# Nanobody substitutions against Arabidopsis BUB3.3

The target was mitotic checkpoint protein BUB3.3 from Arabidopsis thaliana.

Target sequence: MSGDRLEFENPIEDAVSRLRFSPQSNNLLVASWDSYLRLYDVESSSLSLELNSQAALLDCCFENESTSFTSGSDGFIRRYDLNAGTVDTIGRHDDISTSIVYSYEKGEVISTGFDEKIKFWDTRQRESLVFSTDAGGAVGCVTVSGNNLVVCVDASMHIYDLRNLDEAFQSYASQVEVPIRCITSVPYSRGYAVGSVDGRVAVDFPNTSCSSEIKYSFRCHPKSRNGRLDGVCINAIEFSPCGSGTFVTGDNEGYVISWNAKSRRRLNELPRYSNSIASLAFDHTGELLAIASSHTYQDAKEKEEAPQVFIHRL

Starting nanobody, numbered sequentially along the chain: QVQLQESGGGLVQPGGSLRLSCAASGFTFSSYAMSWVRQAPGEGREWVSSISWSGGSTYYADSVKGRFTIARDNVKNTLYLLMDSLKSDDTAVYYCAKHSYGLPWSRFDYWGQGTQVTVSS

Here is the predicted structure of the unmutated complex.
């Protein structure tokens, strides 16, 4: 296992659902099924706070250095004051809320849930819910980039223009042809990289007018590999922010692999982690990679050893 | 204090139908996912169906898909299993199970006593 293991005052007692670095600092959010949101200062190697809630936390995001949000198994959307160490609710989905992201372009929180809704929250207003629309199916994962929101439903990307939410979403079929498990934006283009439940990565360019932006896909584990890792779910995919085309994948067998999207080459593989890789996050400089070694509840064959979070220096 | 009491089992002919109920008390029923699990004689426990806390998401084992329907009434604190087109392979004790969270794939923390379903000619 590679990297420095983080220590917490209350040990993580159930799955880690999401790691997020601040876009401006080395503060790391850790969301867990054990209902704690944890804020860790990686620079000082110290836990800043732990805030308990009433449900499994399934995703988290920063608004800024003092405010963050979670989605939870009870459907509540919670706001955290990271300075005061307090939490309150801003609204709720009618079923489990699985994903939450912050749109800096709109200044709004965006959440999805098993009620097949996409909800938009503006905490500057007395009633935070400002818009709701249909996702077009059960949402597997979400990303936001500029004025585009992408919601993955099975093998399709449902693309919303945040400037024209009254219009119907655009459906784009991914090359993986099986359910999309994770998605991230390509930082130097209008492309998206997706990881599938069966171990493939696709780089897609919806609505591209650039002839050099050619979509492609590949398996993370070659068929010739002893022990056959075909069909291993890709739980996490993240780009380095530095624009080199480097991205990382994390899978259900505990592998963290780096790739280059421009050269289309496999770069490196970290020593295998004991649990599935549940989440990956780069810090804002690309010098640090946070790694959650944790079961995900997405595959009954997963090991359920104690969840751990590591910081790998690049 | 958590109590789960199954009822509605019995003897039925192949092709027949039954409705199982599970009365829940001692916890906030509407906050938790629920499941049905069955155990045939001499067999291990087999997951049958799960339902999210709201009832909006339902899941079925391949062996029962299309024949069984899980439902819940969060006002009456009752879980249901509607079983149609019953086969001899469905003969088992059926258990109501409470999940630890509102998610249908979270761990089970409490079980009922079970109700016997027998499908025979």
């Amino acid at each position: 296992m590679s990297g420095d293991r983080l220590e917490f005052e209350n040990p993580i007692e159930d799955a880690v659902s999401r790691l997020r670095f601040s876009p401006q600092s080395n503060n790391l959010l850790v969301a867990s099924w054990d209902s704690y949101l944890r804020l860790y200062d990686v620079e000082s190697s110290s836990l800043s706070l732990e805030l308990n809630s009433q449900a499994a936390l399934l995703d988290c995001c920063f608004e800024n250095e003092s405010t963050s949000f979670t989605s939870g198994s009870d459907g509540f959307i919670r706001r955290y004051d990271l300075n005061a160490g307090t939490v309150d609710t801003i609204g709720r989905h009618d079923d489990i809320s699985t994903s939450i992201v912050y749109s800096y372009e709109k200044g709004e929180v965006i959440s999805t849930g098993f009620d097949e809704k996409i909800k938009f929250w503006d905490t500057r207003q007395r009633e935070s819910l400002v818009f709701s629309t249909d996702a077009g199916g059960a949402v597997g994962c979400v990303t936001v980039s500029g004025n585009n929101l992408v919601v993955c439903v099975d093998a399709s990307m449902h693309i919303y223009d945040l400037r024209n939410l009254d219009e119907a979403f655009q459906s784009y079929a991914s090359q993986v042809e099986v359910p999309i498990r994770c998605i991230t934006s390509v930082p130097y283009s209008r492309g998206y990289a997706v990881g599938s439940v069966d171990g493939r990565v696709a780089v897609d360019f919806p609505n591209t007018s650039c002839s050099s932006e050619i979509k492609y896909s590949f398996r993370c584990h070659p068929k010739s590999r002893n022990g056959r890792l075909d069909g291993v779910c890709i739980n996490a995919i993240e780009f380095s922010p530095c624009g080199s085309g480097t991205f990382v994948t994390g899978d259900n067998e505990g592998y963290v692999i780096s790739w280059n999207a421009k050269s289309r080459r496999r770069l490196n593989e970290l020593p295998r982690y004991s649990n599935s890789i549940a989440s990956l996050a780069f810090d804002h400089t690309g010098e640090l990679l946070a790694i959650a070694s944790s079961h995900t509840y997405q595959d009954a064959k997963e090991k359920e050893e104690a969840p751990q979070v590591f910081i790998h220096r690049l | 204090q958590v109590q789960l009491q199954e009822s509605g089992g019995g003897l039925v002919q192949p092709g027949g139908s039954l409705r199982l109920s599970c009365a829940a008390s001692g916890f906030t029923f509407s906050s938790y996912a629920m499941s049905w699990v069955r155990q045939a004689p001499g067999e291990g426990r087999e997951w049958v169906s799960s339902i999210s806390w709201s009832g909006g998401s339902t899941y079925y084992a391949d062996s029962v898909k299309g024949r069984f329907t899980i439902a819940r009434d969060n006002v009456k604190n009752t879980l249901y299993l509607l079983m149609d087109s019953l086969k001899s392979d469905d003969t088992a004790v059926y258990y109501c199970a409470k999940h630890s969270y509102g998610l249908p794939w979270s761990r089970f923390d409490y079980w009922g006593q079970g109700t016997q379903v027998t499908v025979s000619s």

All structures and binding effects described here were computed, and none was measured.

## Mutant 1: S100R

The CDR3 substitution S100R slightly reduced predicted binding. Serine had no stable contact with the target, whereas arginine formed a salt bridge with target D14. That favorable-looking charge pair did not explain the decline, and the starting design remained the parent.

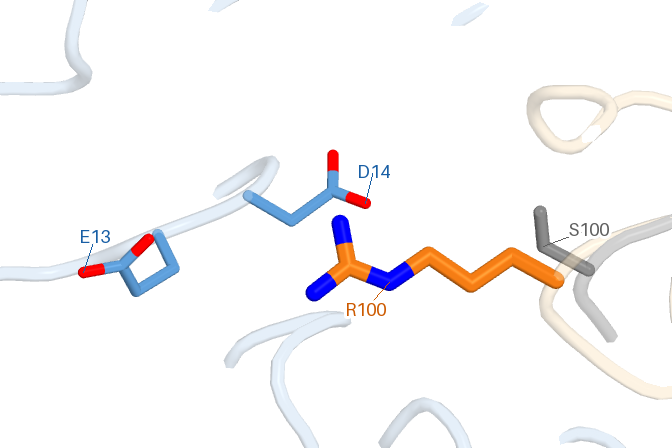
S100R beside target E13 and D14, with the old side chain gray, the new one orange and target residues blue. Dashes in these pictures mark polar contacts in a single prediction; some don't hold up in repeat predictions, and the text doesn't count them.

## Mutant 2: H99E

With H99E in CDR3, the nanobody was predicted to bind far worse. H99 had no lasting target contact, yet the mutant could not be placed reliably. Histidine may have supported the loop's shape, or the added negative charge may have suited this acidic site poorly.

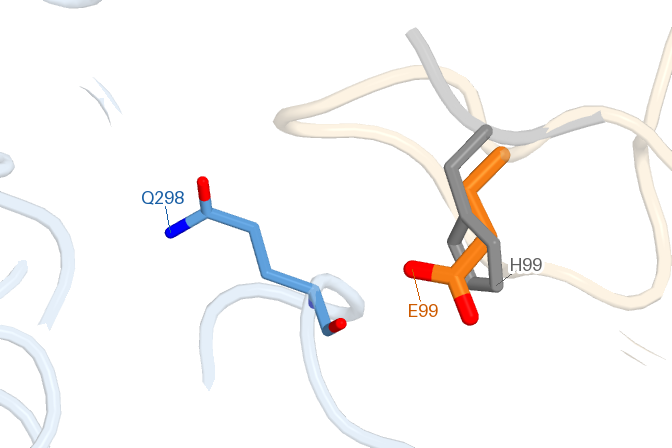
H99E with target Q298, the old binder overlaid on the new pose.

## Mutant 3: S30D

S30D in CDR1 was expected to give a weaker binder. Unlike serine, which had no steady partner, aspartate made a backbone hydrogen bond to target R92. Its charge may have been unwelcome among the target's nearby aspartates.

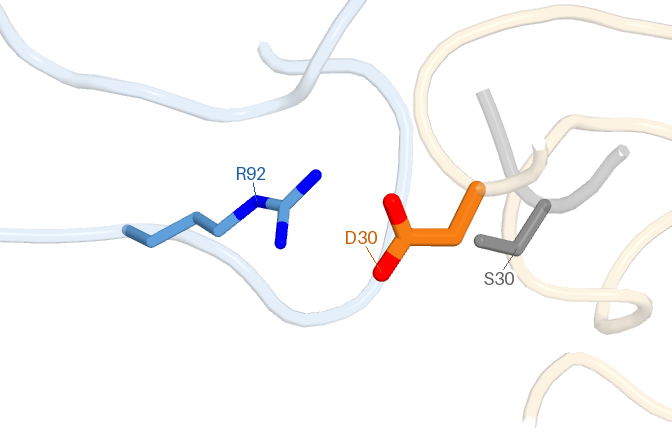
S30D with target R92.

## Mutant 4: S106Q

Predicted binding improved greatly with S106Q in CDR3, and this mutant became the parent. Serine had only grazed target W33. The longer glutamine packed against it and hydrogen-bonded to its backbone and to target D14, which plausibly explained the gain.

Binder Y101 gave up its hydrogen bonds to those same partners and packed against target D34, while binder R107 lost its salt bridge with target E304. In CDR2, W53 gained a hydrogen bond to the backbone of target D74, and the S57 backbone gained one to target D95.

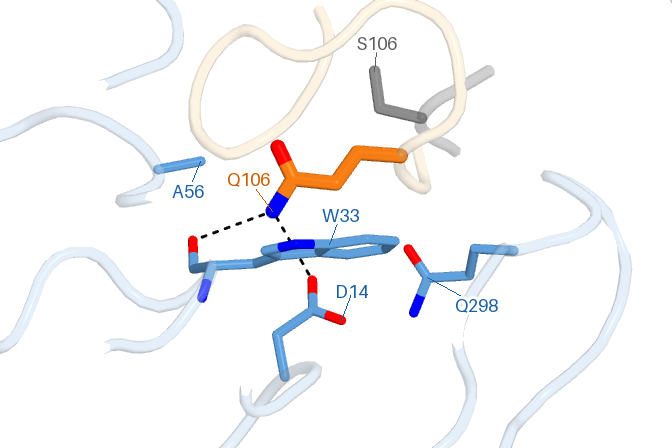
S106Q with target D14, W33, A56 and Q298.

## Mutant 5: H99L and Q106S

Combining H99L with the reversion Q106S in CDR3 greatly reduced predicted binding. The glutamine that had engaged target D14 and W33 was gone, and no dependable pose emerged. Both replacements of H99 so far had left the pose uncertain, hinting at a structural role, although this pair did not isolate it.

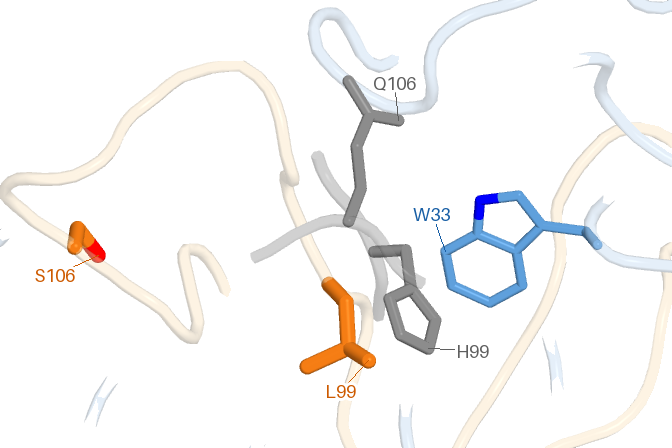
Q106S and H99L with target W33, the old binder overlaid on the new pose.

## Mutant 6: S30E and Q106S

The mutant carrying S30E and Q106S was predicted to bind much worse. Binder S30 had brushed target R92, but glutamate found no stable partner. Serine at 106 still packed against target W33 but lacked glutamine's hydrogen bonds. Binder Y101 recovered its original bonds, apparently without compensating.

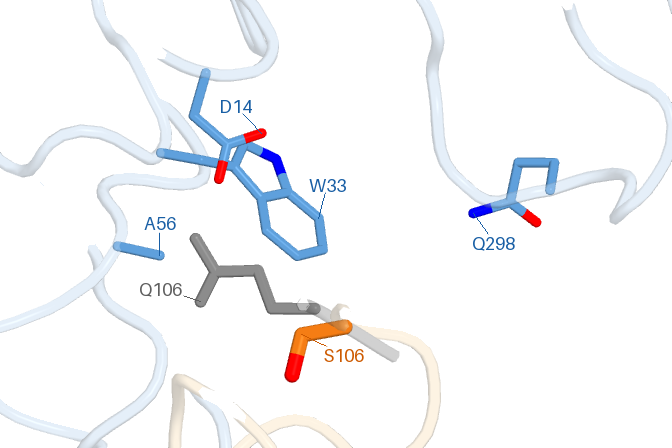
Q106S with target D14, W33, A56 and Q298.

## Mutant 7: S31T and Q106S

S31T in CDR1, together with Q106S, was expected to make a far weaker binder. Position 31 lost its faint contact with target D74, and position 106 again lost its hydrogen bonds to target D14 and W33. The reversion shared with mutant 6 was a likely cause, though the CDR1 substitutions could have contributed.

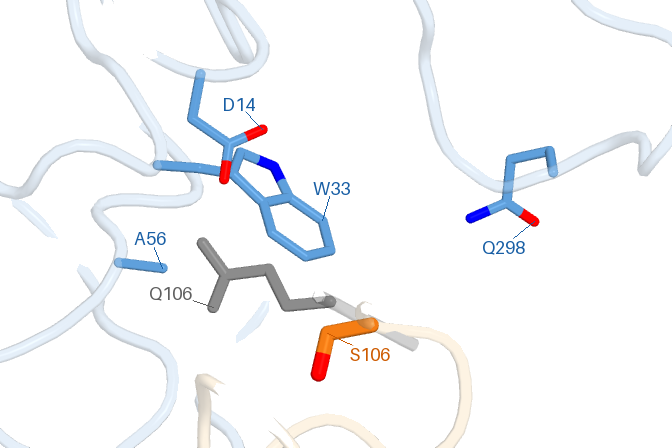
Q106S among target D14, W33, A56 and Q298.

## Mutant 8: Y59F, L103M and Q106A

Y59F in CDR2, with L103M and Q106A in CDR3, slightly improved predicted binding, and all three were carried forward. Phenylalanine, like tyrosine, only skimmed target F114. Methionine kept leucine's packing against target W33, L58, S73 and I96, but not A56. Alanine scarcely reached target W33, while binder Y101 regained its hydrogen bonds to target D14 and W33, and binder R107 bonded to target Y297.

Flexible methionine may have fitted this largely hydrophobic patch well, but the contacts did not clearly explain the gain, and no single substitution could be credited.

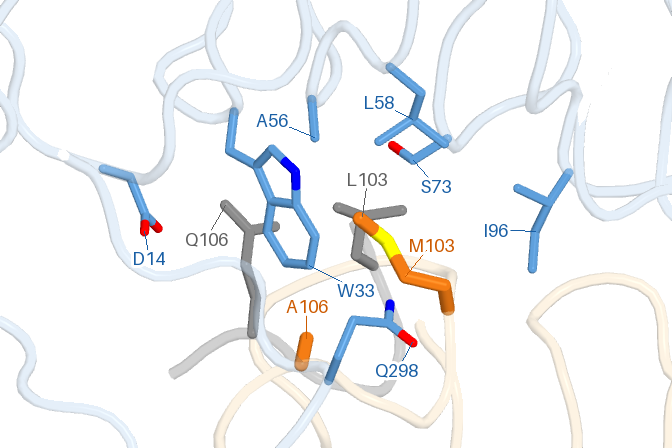
L103M and Q106A with target D14, W33, A56, L58, S73, I96 and Q298.

## Mutant 9: F59H, M103L and A106S

Predicted binding fell sharply with F59H, M103L and A106S. In the parent, these positions had lain against target F114 and the patch around target W33, but the mutant had no reliable pose to compare. It differed from the starting design only at 59, suggesting that the more polar histidine was poorly tolerated there.

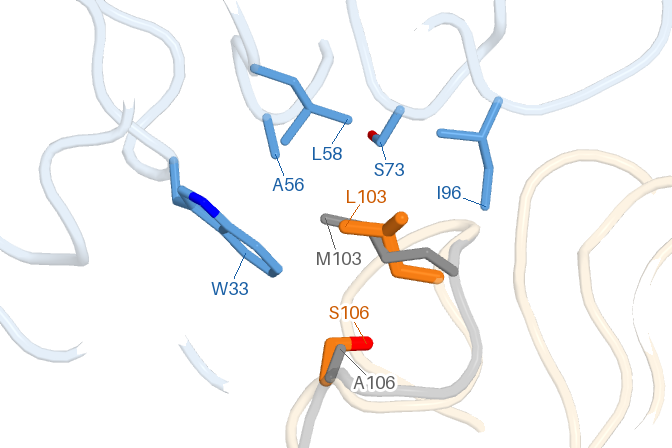
M103L and A106S with target W33, A56, L58, S73 and I96.

## Mutant 10: Y32F, H99Y and S100K

Y32F in CDR1, with H99Y and S100K in CDR3, reduced predicted binding. None of the replaced residues had held a steady target contact, and of the new ones only lysine reached the target, just touching D14. Binder R107 lost its salt bridge with target D14 and its hydrogen bond to target Y297, probably a poor exchange.

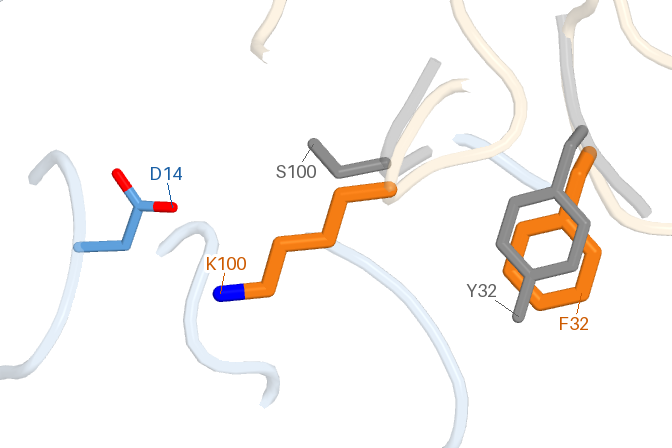
S100K and Y32F with target D14.

## Mutant 11: F59Y, M103L and A106R

The nanobody with F59Y, M103L and A106R was predicted to bind far worse. Its placement was too uncertain to show what became of the contacts around target W33 and F114. It differed from mutant 4 only at 106, so a bulky, charged arginine there seemed unsuitable, at least in that background.

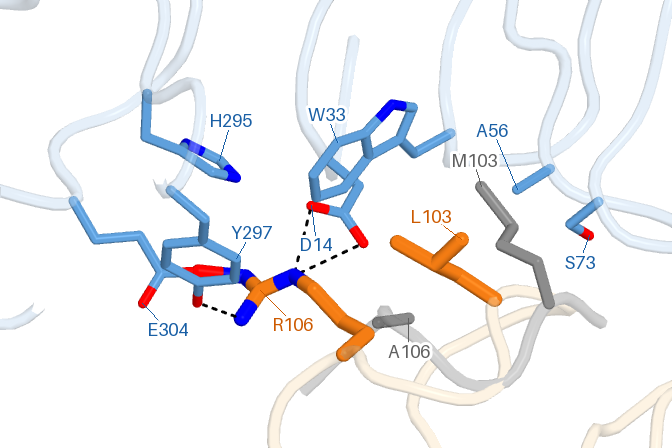
M103L and A106R with target residues including D14, W33 and Y297, the old binder overlaid on the new pose.

## Mutant 12: S57T, S100K and M103V

Together, S57T, S100K and M103V were expected to weaken binding. In CDR2, threonine preserved serine's hydrogen bonds to target D95 and added packing against target F114. Lysine formed a salt bridge with target D14, but the shorter valine no longer reached target L58.

Binder R107 also lost its bonds to target D14 and Y297, and binder S54 its bond to the backbone of target D94. These losses may have outweighed the gains.

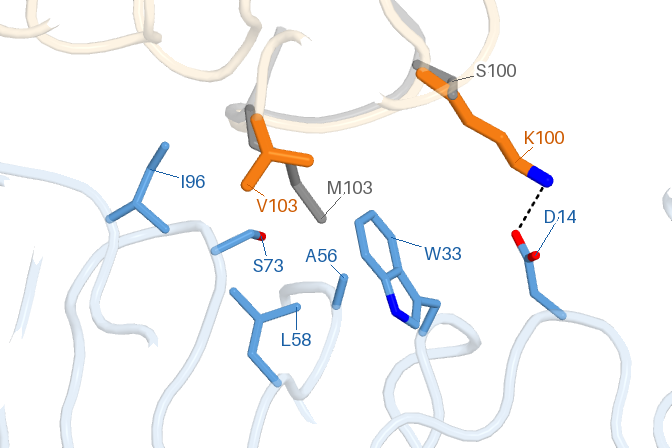
M103V and S100K with target D14, W33, A56, L58, S73 and I96.

## Mutant 13: S100R

S100R, now made on mutant 8, improved predicted binding and gave the new parent. Where serine had been unengaged, arginine took over the salt bridge to target D14 from binder R107, which also lost its bond to target Y297. Binder W105 gained packing against target Y297 and a backbone-to-backbone hydrogen bond with target Q298, and binder M103 traded target S73 for A56.

Mutant 1 had formed the same salt bridge without benefit, so the gain probably depended on how the surrounding loop settled.

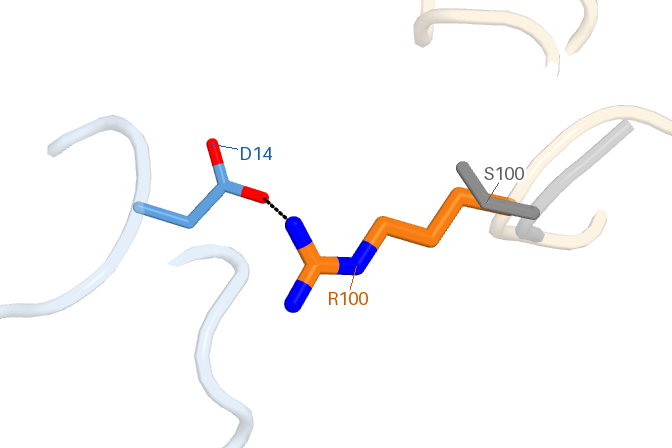
S100R with target D14.

## Mutant 14: S57V

With S57V in CDR2, the nanobody was predicted to bind worse. Serine had hydrogen-bonded to target D95 through both backbone and side chain. Valine, which has no hydroxyl, packed against target F114 instead. Binder F59 lost its packing there, and binder W105 lost its contacts with target Y297 and Q298. New contacts from binder R100 to target E304 and from binder R107 to target Y297 apparently did not compensate.

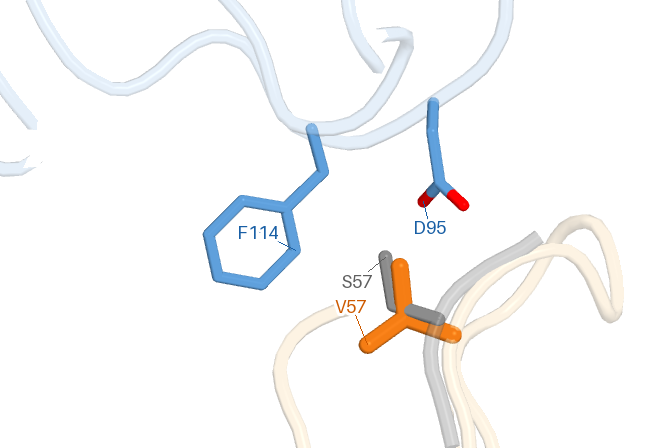
S57V with target D95 and F114.

## Mutant 15: S57I and R107K

Pairing S57I with R107K in CDR3 reduced predicted binding. Isoleucine also exchanged the bonds to target D95 for packing against target F114, although binder W53 and G56 picked up bonds to that aspartate. Arginine had rested against target Q298, whereas lysine packed against target Y297 and E304, forming a salt bridge with the latter. Binder F59 and W105 again lost packing. The resemblance to mutant 14 pointed to position 57, but R107K was not tested alone.

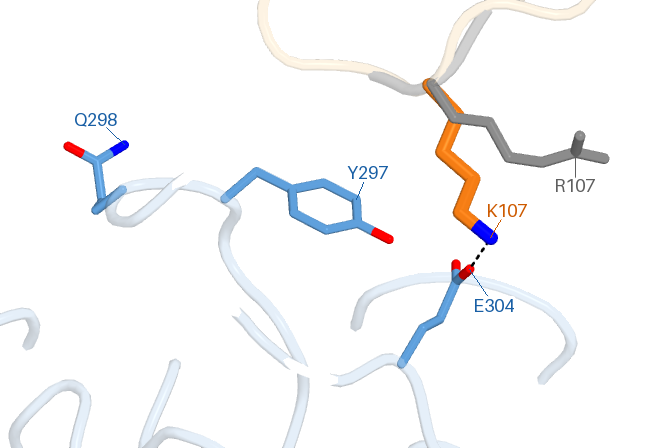
R107K with target Y297, Q298 and E304.

## Final design: Y59F, S100R, L103M and S106A

Mutant 13 was the best overall. It had a confidently modelled interface and was predicted to bind far better than the starting design.

Final sequence: QVQLQESGGGLVQPGGSLRLSCAASGFTFSSYAMSWVRQAPGEGREWVSSISWSGGSTFYADSVKGRFTIARDNVKNTLYLLMDSLKSDDTAVYYCAKHRYGMPWARFDYWGQGTQVTVSS

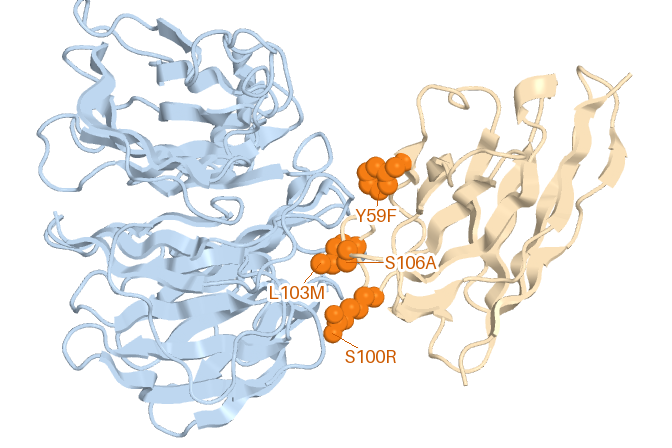
The final complex, with the target pale blue, the binder pale orange and side chains that differ from the start as orange spheres.

## What the predictions favored

The modelled interface rested on CDR2 and CDR3. In CDR2, the small hydroxyl side chains of S52, S54 and S57 hydrogen-bonded to target D95, with aromatic W53 packed alongside and F59 against target F114. In CDR3, aromatic Y101 and W105 and a long hydrophobic residue at 103 surrounded target W33, while Y101 and R100 engaged target D14.

Some preferences depended on context. Position 106 did well as glutamine, or as alanine alongside F59 and M103. Arginine at 100 helped in the latter background but not in the starting one.

The predictions argued against acidic residues at 30 or 99 and against trading the hydroxyl at 57 for a hydrophobic side chain. With less certainty, because substitutions came together, they also disfavored other replacements of H99, histidine at 59, lysine at 100, valine at 103, and serine or arginine at 106.